Engineer: The target is a CARDB domain-containing protein: MQLTNTGSTTQEFEFTVTVDRETVYEETHTVAADEDGATVELDDALPDRQGTITIATTIAGTDISEETTFDDDNCYDVIVEYTGDNVVHWQSGSSDCDAFQ

The starting antibody Fv, with heavy (HC) and light (LC) chains each numbered sequentially, is: VH: QVQLVESGGGVVQPGRSLRLSCAASGFTLRYYRMHWVRQAPGKGLEWVALIFLGSGYKYYSDSVKGRFTISRDNSKNTLYLQLKSLRPDDTAVYYCVGERFSSSRQLLEHWGQGTLVTVSS VL: DIQMTQSPSSLSASIGDRVTITCRASRHINNNLNWYQHKPGRAPKLLIYEASKLYAGVPSRFSGSGSGTDFTFTISSLQPEDFATYYCQQSFSWISAFGGGTKVDIK

Backbone model:
């Protein structure tokens, strides 16, 4: 899972992962807008429990946010991207179940 | 209003290389995921490659992986496909495709007219 | 990679007929399936996304249904301008795939 900034200014990504209403990850990450700091990689083993998984991203100091819920048996790769105007949770079904647990 | 115009197609011998270009207008390439899709004569559509916006992550079909490279130059508002080690079965019309703005659903919304690549002796 | 099996490969129908095309995914893809129309010498056009949602400006005679692995595309009353090849496309994986296509000819 990765945080990516395509906007024009450095942003703080307030990122949370919830499993069955329990927050299991909550961190704020600074992601630079220039080519050197466009991507922050998160540990692919963040949730190691089964259940309904919700990821949420808020750009600090703004109303820009996104929330995505995974409540099926599929495994997913996710890229979180700030586009300058919004946040997108790019998701892909994956055969690699270690990429998103 | 949105236009994608492919160029760089032509006739080449097997084993040679080509670079396809896709010039965008009314469409700021930097903000869209971009694809290449091809159609061989008498065949169906085949998805070829994807490039992400800011991160530049790239994904390829198995048929071209290791031989083709998708890239872009945002300062020229242009998408590229570098075709290496060409084979006769790479003969196709190549389409440049843009997704719907900020959609995660891979909606192939904006298509160019295509450029023909012919690989033959 | 996810394989998309589309059938039939071709069909002939009369103007006014109901036309049905099916697409099967090699794995469960939820509703991540799109439908396109392609006419010779033209770029493909998006018709339906998320299995059943009509793209803007697409006539209501086009519809889609299904979820999981089995999907159906329907033209409720075939028109002369509906001569084309139709493709499904899975949008579940970033490594995408089209079905083999269904050529619709007017009888």
């Amino acid at each position: 899972m990765q945080l990516t900034n395509t906007g024009s200014t450095t942003q703080e990504f307030e990122f949370t992962v919830t499993v069955d209403r329990e927050t299991v990850y909550e961190e704020t990450h600074t992601v630079a807008a220039d080519e050197d700091g466009a991507t922050v990689e998160l540990d692919d083993a963040l949730p190691d429990r089964q259940g309904t998984i919700t990821i949420a991203t808020t750009i600090a100091g703004t109303d820009i946010s996104e929330e995505t819920t995974f409540d099926d048996d599929n495994c997913y790769d996710v890229i979180v991207e700030y586009t300058g105007d919004n946040v997108v949770h790019w998701q892909s079904g994956s055969s690699d179940c270690d990429a998103f647990q | 209003q949105v236009q994608l115009v492919e160029s760089g197609g032509g006739v080449v011998q097997p084993g040679r290389s080509l670079r396809l270009s896709c010039a965008a207008s009314g469409f700021t390439l930097r903000y869209y995921r971009m694809h290449w899709v091809r159609q061989a004569p008498g065949k169906g559509l085949e998805w070829v490659a994807l490039i992400f916006l800011g991160s530049g992550y790239k994904y390829y079909s198995d048929s071209v992986k290791g031989r083709f490279t998708i890239s872009r130059d945002n300062s020229k508002n242009t998408l590229y496909l570098q075709l290496k080690s060409l084979r006769p079965d790479d003969t196709a019309v190549y389409y440049c495709v843009g997704e719907r703005f900020s959609s995660s659903r891979q909606l192939l919304e904006h298509w160019g007219q295509g450029t023909l690549v012919t690989v033959s002796s | 990679d996810i394989q998309m099996t589309q059938s039939p490969s071709s069909l002939s129908a009369s103007i006014g007929d109901r036309v049905t095309i099916t697409c099967r995914a090699s794995r469960h893809i939820n509703n991540n399936l799109n439908w396109y129309q392609h006419k010779p010498g033209r770029a493909p056009k998006l018709l339906i996304y998320e299995a059943s949602k009509l793209y803007a400006g697409v006539p209501s005679r086009f519809s889609g249904s299904g979820s999981g692995t089995d999907f159906t595309f329907t033209i409720s009353s075939l028109q002369p301008e509906d001569f084309a090849t139709y493709y499904c496309q899975q949008s579940f994986s970033w490594i995408s795939a089209f079905g083999g296509g269904t050529k619709v000819d007017i009888k």

Analyst: All structures and binding outcomes here are computed predictions, not assay results.

Engineer: Does HC Ser104Asn leave affinity intact?

Analyst: Predicted affinity actually increases. In CDR-H3, serine rests against target Trp90. Asparagine keeps that contact, packs against target Gln91 and hydrogen-bonds to the backbone of target His89 and Gln91. Its longer amide side chain probably reaches strand backbone that serine cannot. This variant becomes the incumbent, the design that further edits build on.

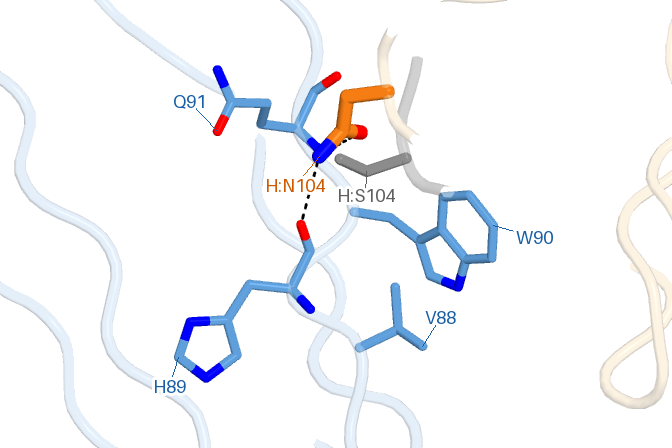
HC Ser104Asn, with the old side chain gray, the new one orange, and target His89, Trp90 and Gln91 blue. Throughout, dashed lines are the polar contacts of just the one model drawn; only those that persist from model to model count as bonds in the text.

Engineer: After HC Ser55Gly + Tyr57Lys + Ser102Arg, does binding go down?

Analyst: Yes, predicted binding falls sharply, so the incumbent stays. In CDR-H2, position 55 loses its backbone hydrogen bond to target Glu81, while lysine keeps tyrosine's packing against target Ile79 but loses its bonds to target Gln2, Thr4 and Thr39. In CDR-H3, arginine gives up serine's contact with target Trp90. No single edit can be blamed.

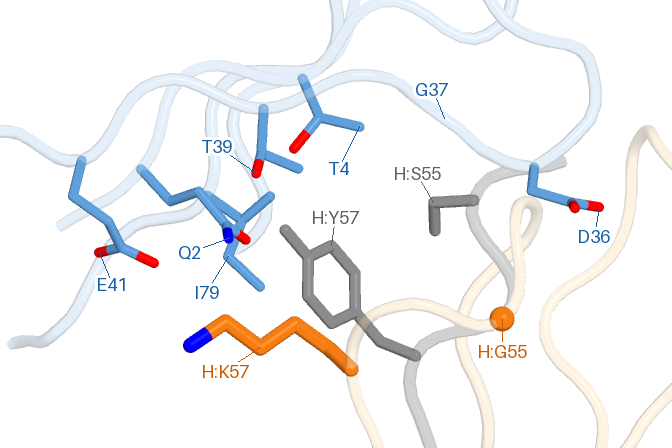
HC Ser55Gly + Tyr57Lys near target Gln2, Thr4, Asp36, Thr39 and Ile79.

Engineer: Before I order LC Asn32Tyr, does it hurt binding?

Analyst: No, it is predicted to be essentially neutral, and it is not kept. This CDR-L1 asparagine has no stable partner, whereas tyrosine hydrogen-bonds to target Gln91. Losses elsewhere, including the bond from LC Asn30 to target Tyr76, may offset that gain.

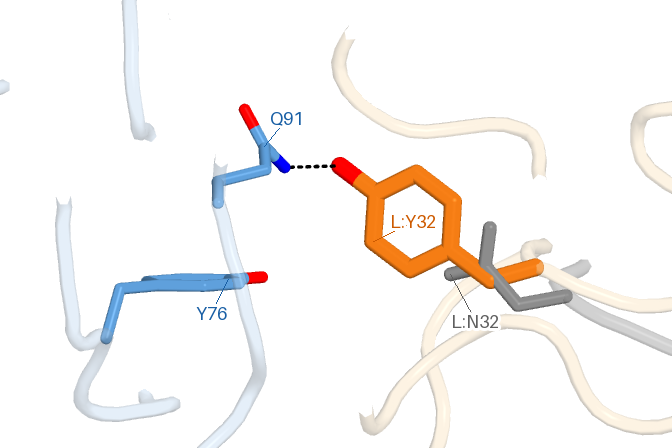
LC Asn32Tyr beside target Tyr76 and Gln91.

Engineer: What's the binding verdict on HC Tyr57Asn?

Analyst: Favorable: stronger predicted binding, and a new incumbent. Asparagine still hydrogen-bonds to target Gln2 and packs against target Ile79, but drops the bonds to target Thr4 and Thr39. Elsewhere, LC Trp94 gains target Val78, while HC Leu53 and Ser102 stop packing against target Trp90. A compact, neutral side chain may fit better, though the contacts do not clearly explain the gain.

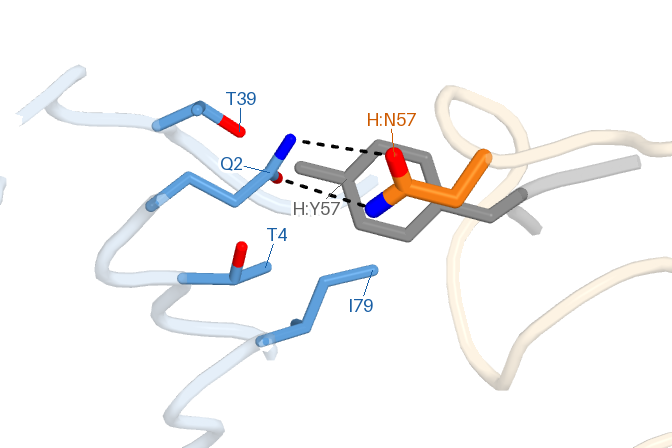
HC Tyr57Asn with target Gln2, Thr4, Thr39 and Ile79.

Engineer: On this incumbent, does LC Asn32Tyr leave affinity intact?

Analyst: Yes, modelled affinity is intact. Where asparagine has no lasting contact, the ring now lies against target Tyr76. As before, LC His28 gains a bond to target Asn74 and LC Asn30 loses its bond to target Tyr76. It looks like an even trade, and the incumbent stays.

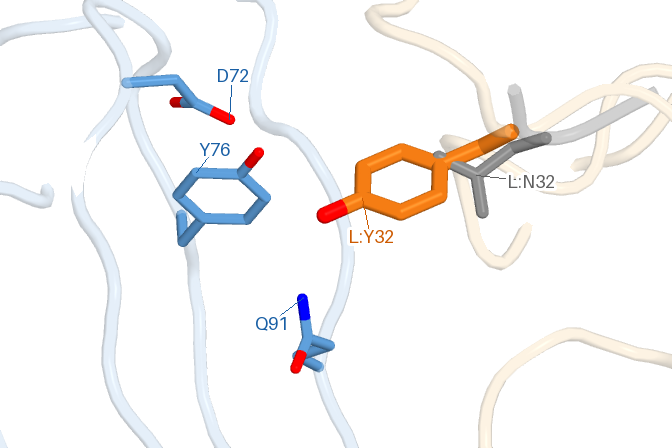
LC Asn32Tyr with target Asp72, Tyr76 and Gln91.

Engineer: Does binding go down after LC Trp94Thr?

Analyst: Yes, predicted binding drops steeply, and the edit is discarded. This CDR-L3 tryptophan spans target strand residues Asp77 to Ile79 and Trp90 to Ser92, and hydrogen-bonds to the backbone of target Gln91. With threonine, no reliable bound arrangement emerges. It is probably too small to cover that surface.

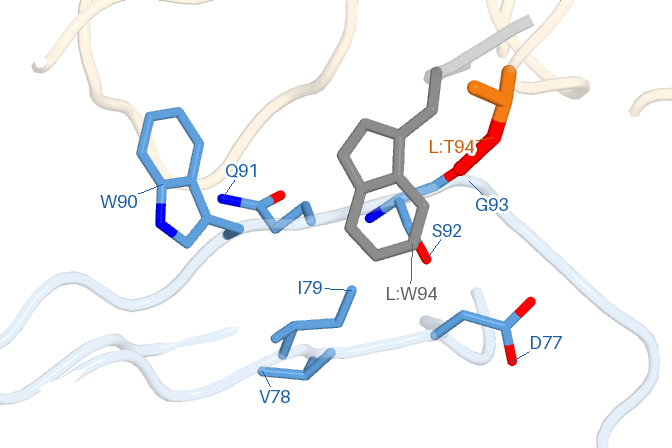
LC Trp94Thr with target Asp77 to Ile79 and Trp90 to Gly93.

Engineer: Before HC Ser102Gly goes on the order sheet, does it hurt binding?

Analyst: No, the computed effect is neutral. This CDR-H3 serine only grazes target Asn86, Val88 and Trp90, so little seems lost when glycine makes no regular contact. The incumbent stays.

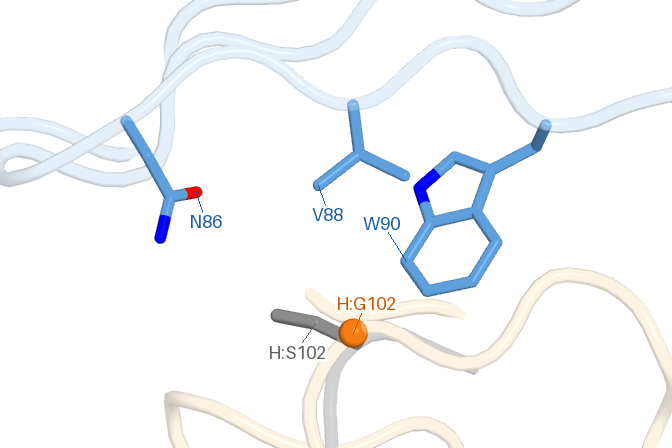
HC Ser102Gly near target Asn86, Val88 and Trp90.

Engineer: What's the verdict on LC Trp94Gln?

Analyst: Unfavorable: much weaker predicted binding, so tryptophan stays. Glutamine retains only the packing and backbone hydrogen bond with target Ser92. New bonds from HC Arg30 and Tyr31 to target Thr83 and Asp85 do not compensate. Taken with threonine, this suggests the strands need the broad indole ring.

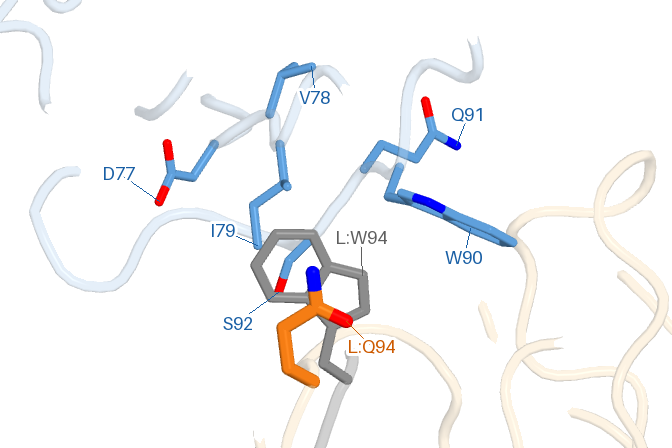
LC Trp94Gln with target Asp77 to Ile79 and Trp90 to Ser92.

Engineer: Does LC Asn30Gly leave affinity intact?

Analyst: Yes, predicted affinity holds, though the edit is not kept. Glycine removes this CDR-L1 asparagine's hydrogen bonds to target Asp72 and Tyr76. They apparently add little, perhaps because water can satisfy the same groups.

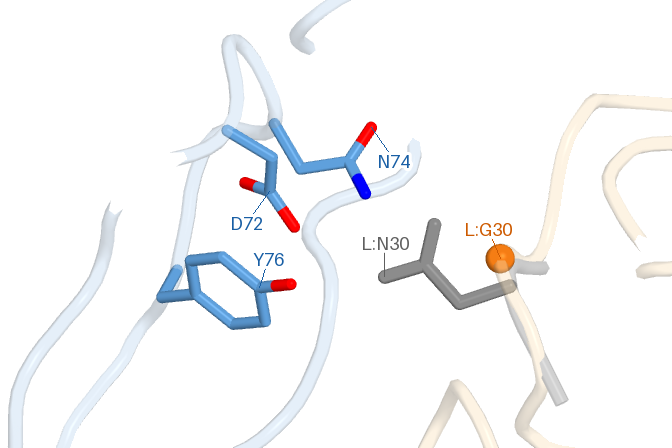
LC Asn30Gly near target Asp72, Asn74 and Tyr76.

Engineer: After HC Arg33Phe, does binding go down?

Analyst: Yes, modelled binding is far weaker, so arginine stays. Both residues pack against target Trp90 from CDR-H1. With the edit, HC Phe101 also meets that tryptophan, but HC Asn104 loses its bond to the backbone of target His89. The rigid ring may disturb CDR-H3, although the contacts hardly explain so large a drop.

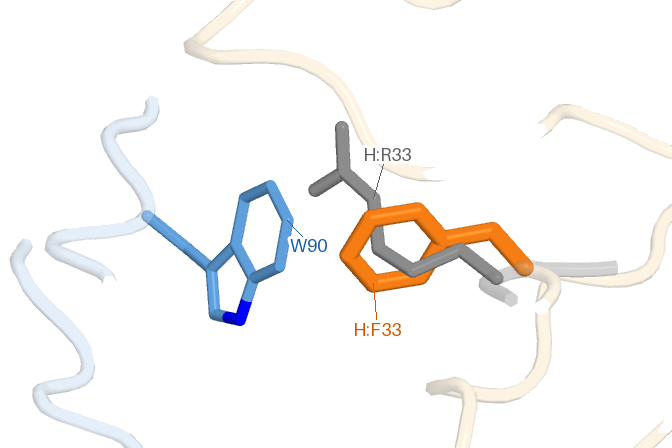
HC Arg33Phe beside target Trp90.

Engineer: Before I order LC Phe92Gln, does it hurt binding?

Analyst: Yes, predicted binding suffers badly, and the edit is dropped. This CDR-L3 phenylalanine lies against target Asn74, Tyr76 and Gly93, with a main-chain hydrogen bond to that glycine. The glutamine variant cannot be placed with confidence. A flexible amide is probably a poor substitute for aromatic packing here.

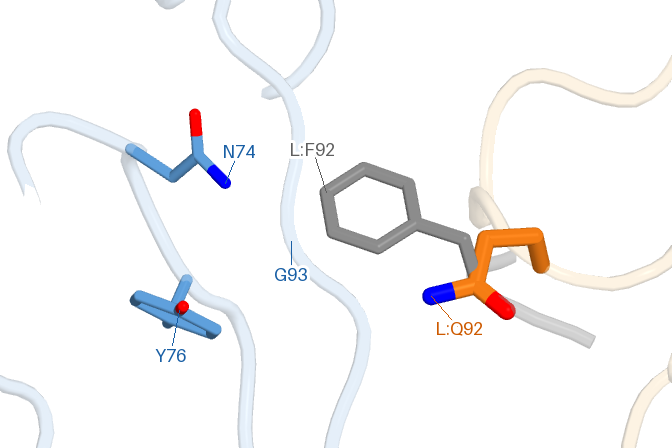
LC Phe92Gln with target Asn74, Tyr76 and Gly93.

Engineer: What's the binding verdict on LC Ser93Asp?

Analyst: Indifferent: no real predicted change. Between the CDR-L3 aromatics, serine just brushes target Ser92 and Gly93. Aspartate hydrogen-bonds to target Ser92, but LC Arg27 loses its bond to target Asn74, possibly cancelling the benefit. The incumbent stays.

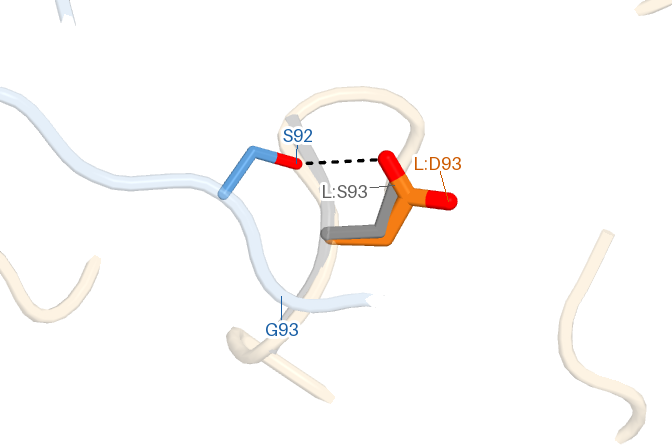
LC Ser93Asp beside target Ser92 and Gly93.

Engineer: Does HC Ser102Asp leave affinity intact?

Analyst: Yes, expected affinity is about the same, and the incumbent stays. Serine's faint contacts with target Asn86, Val88 and Trp90 give way to nothing persistent. Like glycine, aspartate suggests this side chain contributes little.

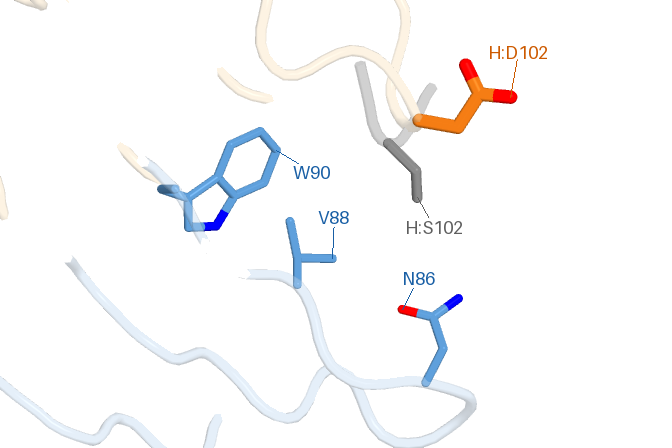
HC Ser102Asp near target Asn86, Val88 and Trp90.

Engineer: Does binding go down with HC Gly54His?

Analyst: No, predicted binding stays level, and glycine is retained. That CDR-H2 glycine skims target Thr6, Asp36, Gly37 and Glu81, while histidine settles against target Thr4 and Thr6. There seems to be room for a ring, but no reward.

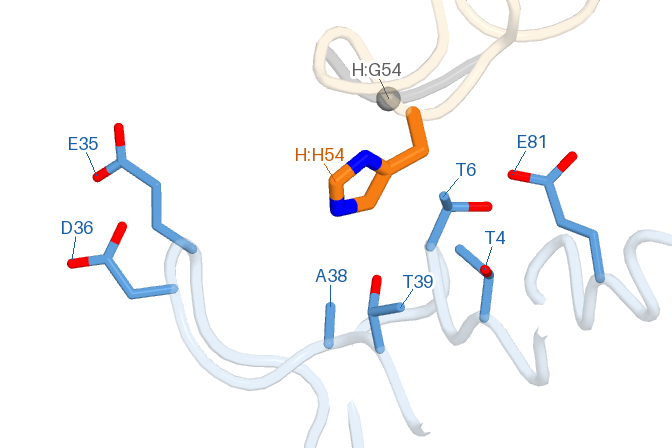
HC Gly54His near target Thr4, Thr6, Asp36 and Glu81.

Engineer: Before I order HC Leu53Pro + Gly54Ser + Ser55Gly, does it hurt binding?

Analyst: Yes, computed binding suffers greatly, so the incumbent stays. Leucine packs against target Glu81 and Thr83, and proline against target Glu81 and Trp90. The new serine meets target Thr6, and the new glycine loses a light touch on target Asp36. These modest shifts do not explain the drop. Adding proline and moving glycine may reshape CDR-H2, but the edits' effects cannot be separated.

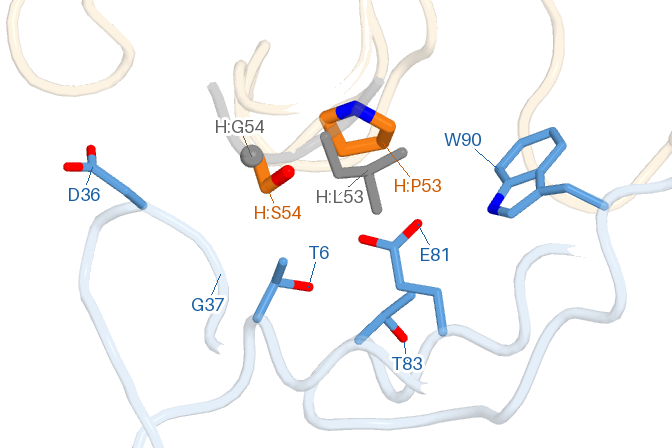
HC Leu53Pro + Gly54Ser with target Thr6, Glu81, Thr83 and Trp90.

Engineer: What's the verdict on HC Gly56Arg + HC Ser103Tyr + LC Tyr55His?

Analyst: Favorable: stronger predicted binding, and all are carried forward. In CDR-H2, glycine only grazes target Asp36. Arginine forms a salt bridge with target Asp34, packs along target Asp36 and Gly37, and hydrogen-bonds to the latter's backbone. HC position 103 in CDR-H3 skims target Trp90 either way, and LC position 55 in CDR-L2 remains unengaged. Elsewhere, HC Arg30 and Tyr31 gain bonds to target Thr83 and Asp85. Positive charge beside an acidic loop is a plausible cause, but no variant isolates it.

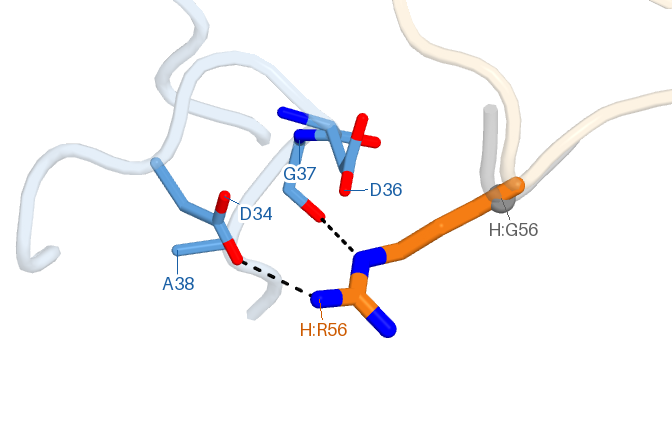
HC Gly56Arg with target Asp34, Asp36 and Gly37.

Engineer: Which design is best overall?

Analyst: The one carrying HC Gly56Arg + Tyr57Asn + Ser103Tyr + Ser104Asn and LC Tyr55His. It has a confidently modelled interface and far better predicted binding than the start: VH: QVQLVESGGGVVQPGRSLRLSCAASGFTLRYYRMHWVRQAPGKGLEWVALIFLGSRNKYYSDSVKGRFTISRDNSKNTLYLQLKSLRPDDTAVYYCVGERFSYNRQLLEHWGQGTLVTVSS VL: DIQMTQSPSSLSASIGDRVTITCRASRHINNNLNWYQHKPGRAPKLLIYEASKLHAGVPSRFSGSGSGTDFTFTISSLQPEDFATYYCQQSFSWISAFGGGTKVDIK

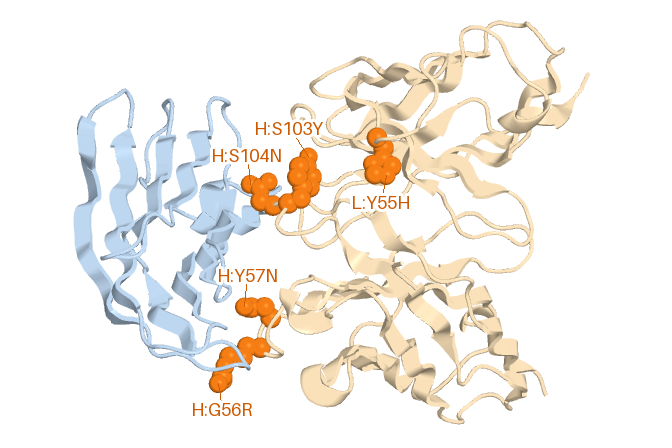
The final complex, with the target pale blue, the binder pale orange and side chains that differ from the start as orange spheres.

Engineer: What does this target want from a binder?

Analyst: The predictions favor aromatics in CDR-L3: LC Trp94 across the target strands bearing Ile79 and Trp90, and LC Phe92 against target Tyr76. They favor HC Arg33 beside target Trp90, and small amides at HC 104, for the target backbone at His89 and Gln91, and at HC 57, near target Gln2. HC Arg56 facing target Asp34 is favored as part of a combined change.

They disfavor smaller polar replacements for those aromatics, phenylalanine at HC 33, and the combinations HC Leu53Pro + Gly54Ser + Ser55Gly and HC Ser55Gly + Tyr57Lys + Ser102Arg. The single edits at HC 54 and 102 and LC 30, 32 and 93 change little, so an added contact alone does not ensure stronger predicted binding.